# Side chains at the interface of a NifU minibinder

The target was the nitrogen fixation protein NifU from Ureaplasma, or possibly one domain of it: MALSKDPLVLRSIIMEHYERPKYKLNQQQIEQLANHLTKHNKTESCIDDITIHLILENEMIKEVYFSGTGCAIATSSTDIICSSVLNSSIDQALNIIDNYLKMVSGDQYSEDHLNELIAFYNVKNQPNRIKCATIGIKTLKECLIDGR

The starting design was a minibinder of 69 residues: DPFRAFFYRLLKVIENQDDYDAWIDGLNEHAALRRRLAAGIDPRETERQLRRLFRRVERYVEYKEREQQ

This is the structural model for those sequences.
Amino acid sequence: MALSKDPLVLRSIIMEHYERPKYKLNQQQIEQLANHLTKHNKTESCIDDITIHLILENEMIKEVYFSGTGCAIATSSTDIICSSVLNSSIDQALNIIDNYLKMVSGDQYSEDHLNELIAFYNVKNQPNRIKCATIGIKTLKECLIDGR
Amino acid sequence: DPFRAFFYRLLKVIENQDDYDAWIDGLNEHAALRRRLAAGIDPRETERQLRRLFRRVERYVEYKEREQQ
Repeated sequence: MALSKDPLVLRSIIMEHYERPKYKLNQQQIEQLANHLTKHNKTESCIDDITIHLILENEMIKEVYFSGTGCAIATSSTDIICSSVLNSSIDQALNIIDNYLKMVSGDQYSEDHLNELIAFYNVKNQPNRIKCATIGIKTLKECLIDGR
Repeated sequence: DPFRAFFYRLLKVIENQDDYDAWIDGLNEHAALRRRLAAGIDPRETERQLRRLFRRVERYVEYKEREQQ
């Protein structure tokens, strides 16, 4: 089902995933994870410091989480991408990620399979927020490529 | 958390980009201040800055709500 572009609905999605992320782990939870793949990104000019934690089985995403710190956009977009790619194949996840990146850059994209990621469709008009909207998703992309 | 309640009220009255920026920038300032507090960095000053943010967001929300009556 395509998600409504009602601004109130989209803003509520951002707020909920920022305040109550489902895929964000603290240090104790990370230490209890089985052997897993990680990728980390941070910039000196940005408060965002995101690590992806990934467990693959037969090229399927069996577990995916993130840890660290992020602004509201970074935290919510990272939580949503984790939710969106869980139990997908690597190729399916990369297609979702690439289509999302097209959306936020203002290129042609398909809304199929974006679901709650549509909450960020207006980011293309907010150049100062593009880095926040993409740091977690790009880090996940790097992690998936390494896990092939 | 009273900041959380005000941010939910603000998102309901967003009409333009300035309102949206106020909402997002407020959330980001809140996140930065909470991180400082958790790290024990200048806790009294950080608490003071949180209260200032709270009042600023509250006044903005009340202004927007009155404007839309």

Let's begin with the site. On the target, a helical stretch presented L8, R11, I14, M15, E16, Y18 and E19. A neighbouring patch included T69, C71, A72 and I73, and Q126 and R129 made up another part of the surface. The binder's first helix lay against the helical stretch, while its second helix reached all three regions.

Each trial made one change to the best design so far, which I'll call the reference. All the structures and effects I describe were predicted by a model, and none was tested in the laboratory.

## Around the target's M15

The first trial, W23Y in the binder's second helix, gave a far poorer predicted binder. In the reference, W23 rested against the target's R11, I14 and M15. With tyrosine there, the binder could not be placed on the target with confidence, so we had no new contacts to inspect. Tyrosine kept an aromatic ring, but a smaller one, and it probably could not cover the surface that the tryptophan had spanned.

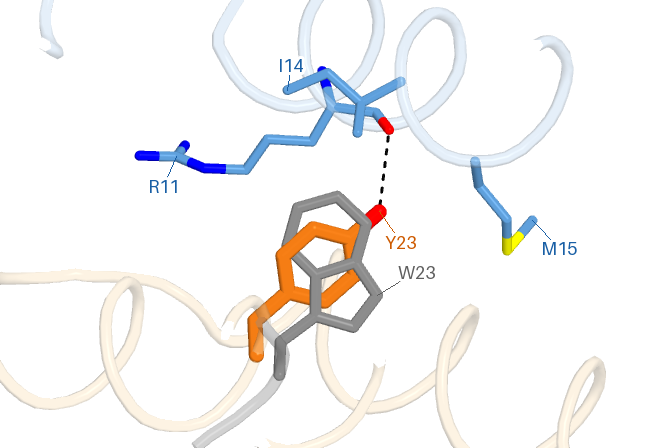
W23Y beside the target's R11, I14 and M15, with the old side chain in gray, the new one in orange and target residues in blue. Dashes in these pictures mark polar contacts in a single prediction; the text goes by what most predictions agree on, which may be fewer bonds.

One turn along the helix, L27E was predicted to diminish binding sharply. The leucine had nestled among the target's M15, Y18 and A72, with a backbone hydrogen bond to Y18, and the variant had no reliable bound arrangement. The likely cost was that of pulling a carboxylate out of water and into largely nonpolar surroundings.

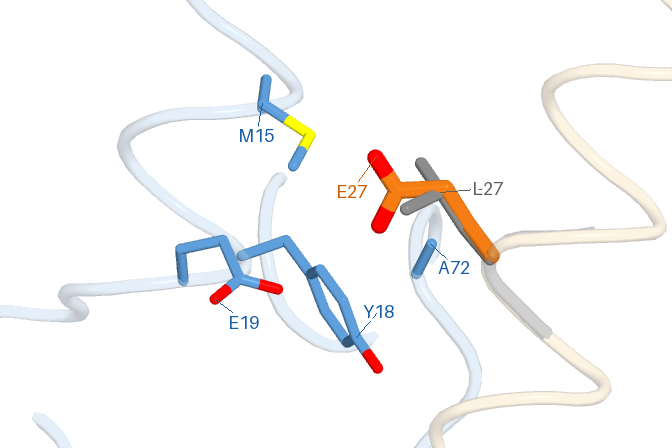
L27E, laid onto the earlier design's pose, with the target's M15, Y18, E19 and A72.

Over in the first helix, F7M was superior by the score and became the reference. Methionine lay against the target's M15, just as phenylalanine had, while elsewhere the binder's A31 lost its packing against the target's Y18. A flexible side chain may have fitted M15 more comfortably than a rigid ring, although the contacts alone did not explain the gain.

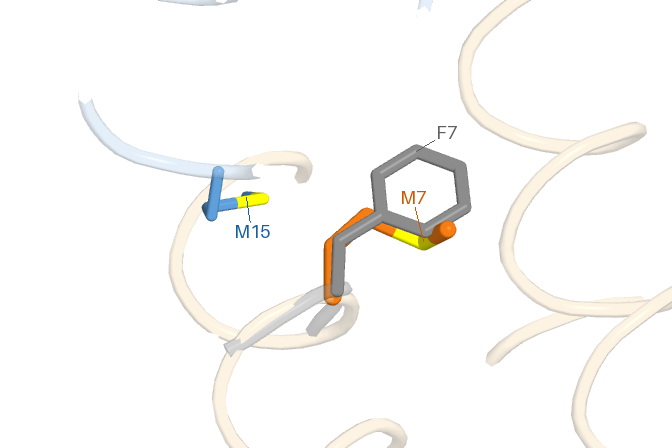
F7M next to the target's M15.

## Beside the target's Q126

Q17H, near the start of the second helix, had a strongly negative predicted effect. The reference's Q17 leaned on the target's Q126, and with histidine the binder's placement became uncertain. Perhaps the ring could not reproduce the reach and flexibility of glutamine.

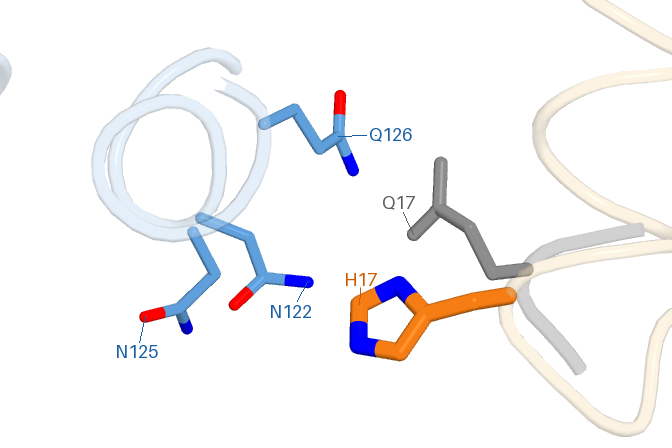
Q17H with the target's N122, N125 and Q126.

At the same position, Q17S was expected to be a much weaker binder. Again, no trustworthy complex emerged. Serine was probably too short to reach the target's Q126. Taken together, the two trials suggested that polarity was not enough here, and that glutamine's length and shape mattered.

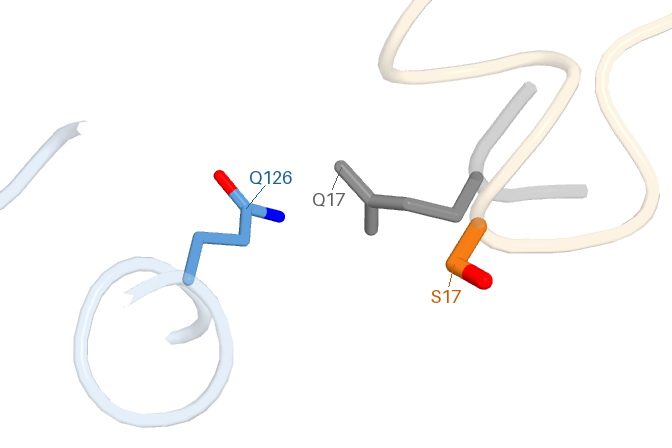
Q17S with the target's Q126.

## From the target's C71 to R129

N28V, farther along the second helix, was far inferior by the score. Asparagine had touched the target's C71 and made a hydrogen bond to the backbone of its A72, whereas the valine variant could not be positioned reliably. A valine side chain had no way to make that bond, and its branching next to the backbone may also have suited the helix poorly.

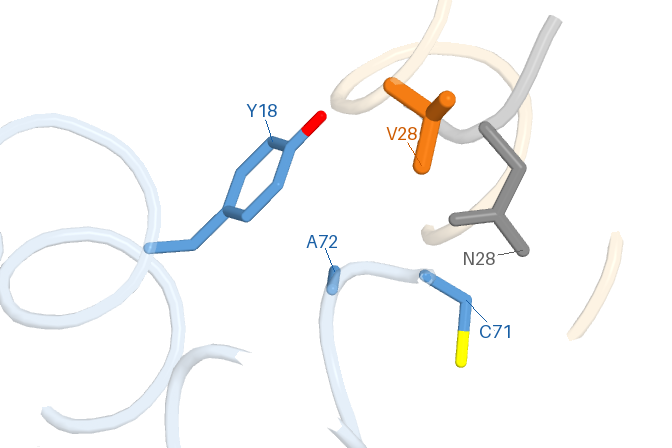
N28V among the target's Y18, C71 and A72.

Next came D21R, which was predicted to diminish binding greatly. The binder's D21 had formed a salt bridge with the target's R129, as had D25 one turn away on the second helix. With the charge reversed, no convincing bound structure was found. Presumably an attraction had given way to repulsion between two arginines.

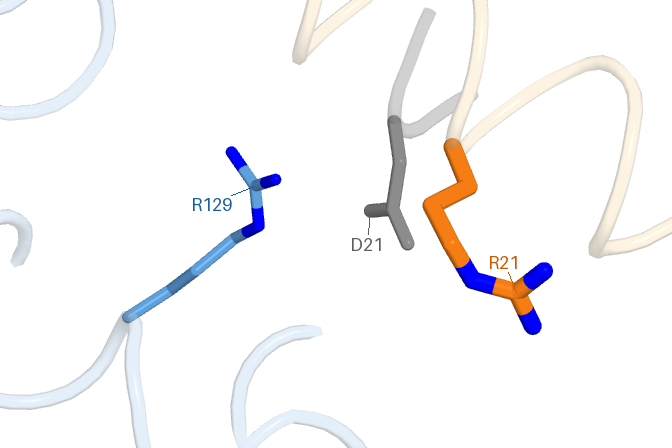
D21R and the target's R129.

D21P also gave a far poorer predicted binder, with its position on the target unresolved. Proline offered no charge to pair with the target's R129, and it may have distorted the helix as well. Both changes at position 21 removed the carboxylate, so the lost salt bridge was the simplest shared explanation.

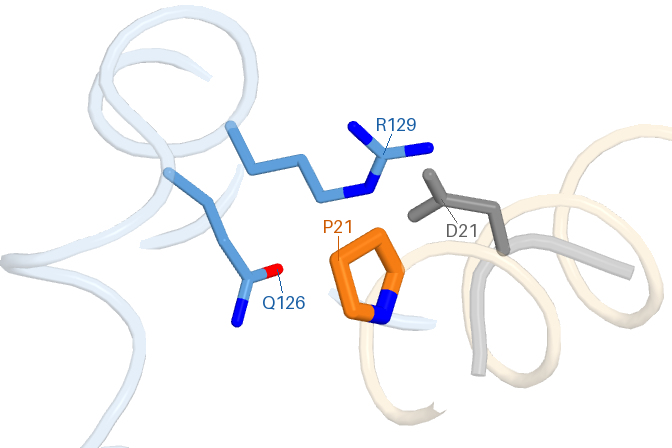
D21P with the target's Q126 and R129.

For I24Y, the predicted effect was large and negative. The isoleucine, in the binder's second helix, had sat against the target's I73 and R129, and the tyrosine variant yielded no dependable complex. My reading is that this space was closely matched to the shape of isoleucine and could not readily take a long ring with a polar tip.

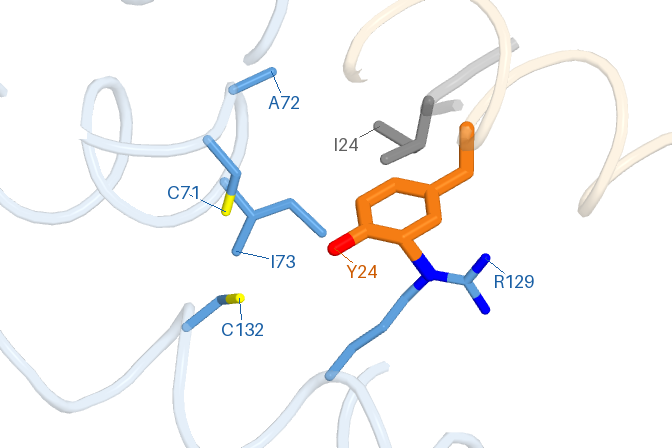
I24Y with the target's C71, A72, I73, R129 and C132.

## At the margins of the interface

D18A, early in the second helix, was predicted to boost binding and joined F7M in the reference. Neither aspartate nor alanine made a lasting contact with the target, so the interface offered no direct explanation. Alanine generally favors helices, and the change also thinned a cluster of negative charges at the binder's D18, D19 and D21. Either effect might have steadied the helix.

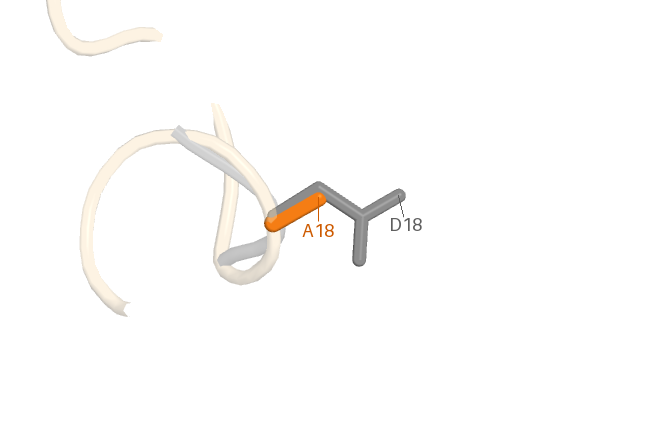
D18A on the binder, with no target residue near enough to be drawn.

F6L, in the first helix, gave a better predicted binder and was carried forward too. This position had no consistent contact with the target before or after the change. Leucine may have improved the binder's own helix or packing, right beside M7, but that remained a conjecture.

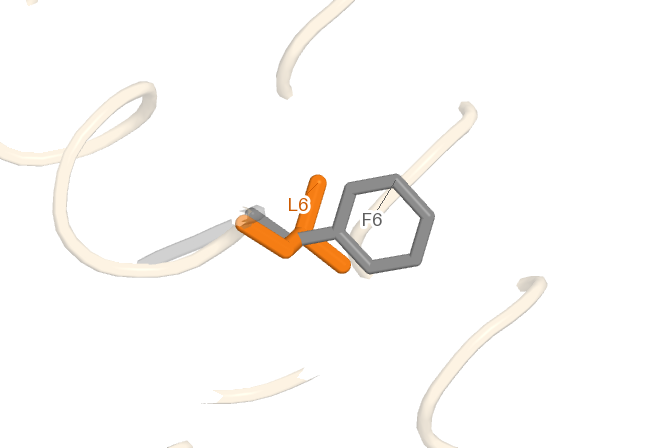
F6L on the binder, with no target residue within drawing range.

## Facing the target's Q126 and I73

Y20W, made on a reference that now carried F6L+F7M+D18A, was expected to be a far weaker binder. From the second helix, tyrosine had lain against the target's Q126, and with tryptophan the model settled on no credible placement. The larger ring may have crowded the site, or the hydroxyl may have been missed. As at position 23, one aromatic residue did not stand in for another.

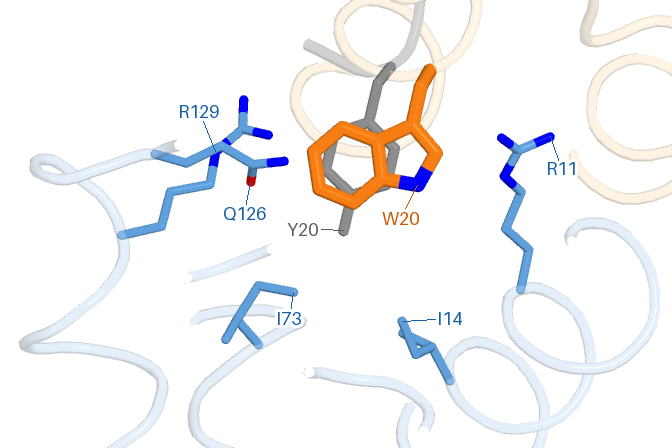
Y20W with the target's R11, I14, I73, Q126 and R129.

I24L was much inferior by the score. Here we did have a complex to examine, and leucine touched the target's I73 and R129, just as isoleucine had. The contacts therefore did not account for the drop. These two side chains differed only in where they branched, so this trial, together with I24Y, suggested that the position depended on precise shape as well as hydrophobicity.

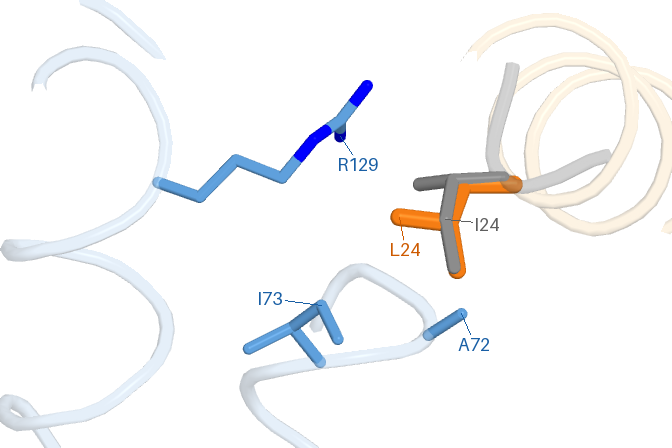
I24L with the target's A72, I73 and R129.

## Near the target's T69, Y18 and C71

R35V, well along the second helix, was predicted to diminish binding by a wide margin. Valine kept arginine's contact with the target's T69, and the binder's A31 even regained its packing against the target's Y18, so no lost partner explained the result. Arginine's length, its charge or its greater preference for helices could each have played a part.

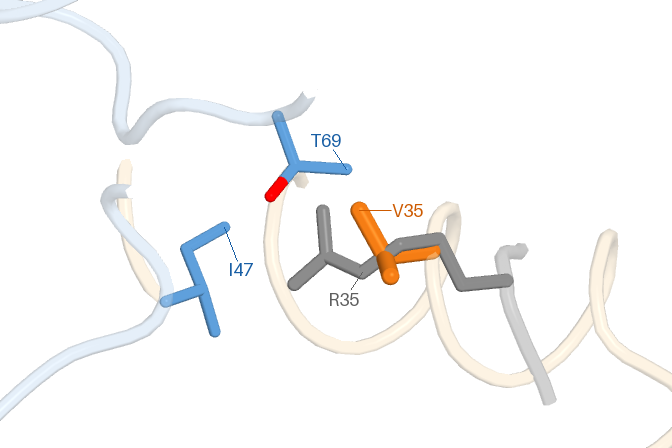
R35V beside the target's I47 and T69.

One turn back, A31G had a positive predicted effect and entered the reference. Alanine had only grazed the target's Y18, and glycine did the same, which left the cause unclear. Glycine usually destabilizes a helix, but removing the methyl group may have given the neighbouring residues a little room to settle.

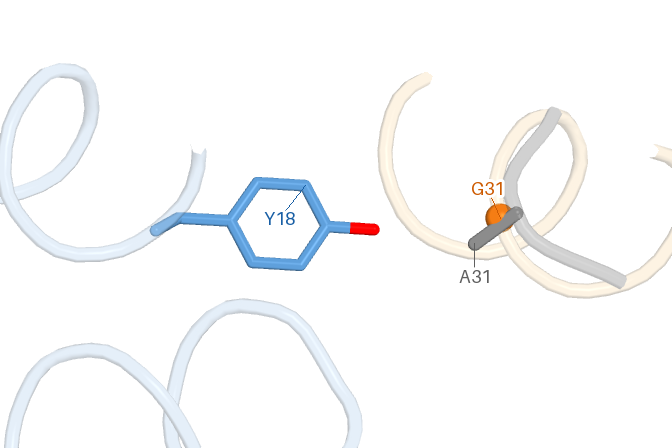
A31G near the target's Y18.

N28D was about level with the reference by the score and was not kept. Like asparagine, aspartate touched the target's C71 and hydrogen-bonded to the backbone of its A72. Compare that with valine at the same position. What seemed to count was a short polar side chain able to make this bond, whether or not it carried a charge.

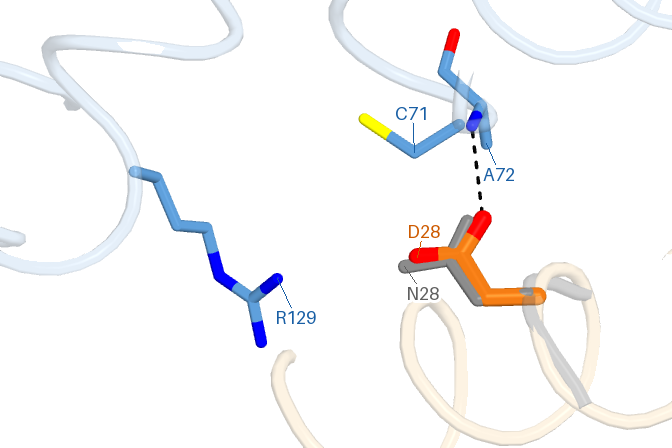
N28D with the target's C71, A72 and R129.

## The interface as a whole

The best design of the series carried F6L+F7M+D18A+A31G: DPFRALMYRLLKVIENQADYDAWIDGLNEHGALRRRLAAGIDPRETERQLRRLFRRVERYVEYKEREQQ

It was a far better predicted binder than the start, and its interface was modelled with confidence. Of the four changed positions, only 7 packed steadily against the target. Most of the original contacts persisted, although the binder's R4 now formed its salt bridge with the target's E16 instead of E19.

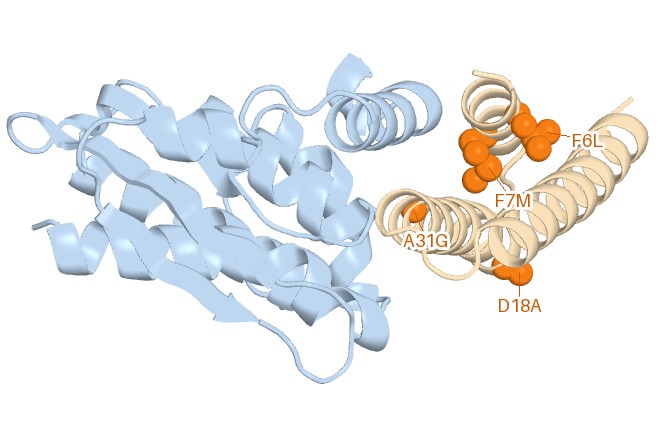
The whole final complex, with the target in pale blue, the binder in pale orange and the side chains that differ from the start as orange spheres.

So what did this target want from a binder? The predictions favored a closely fitted second helix, with W23 and L27 covering the surface around the target's M15, and I24 against its I73 and R129. Around that nonpolar centre, they favored the binder's Q17 and Y20 beside the target's Q126, aspartate at 21 to pair with the target's R129, asparagine or aspartate at 28 for the backbone of the target's A72, and arginine at 35 beside its T69. The binder's Y8, L11 and D25 were among the other residues making contacts, but they were never varied.

On the first helix, the predictions preferred methionine to phenylalanine at 7, and at the margins they preferred leucine at 6, alanine at 18 and glycine at 31. They argued against putting a charge at 27, removing the acid at 21 or giving up the hydrogen bond at 28. They also disfavored seemingly mild swaps at 20, 23 and 24, where the exact shape of the side chain appeared to matter.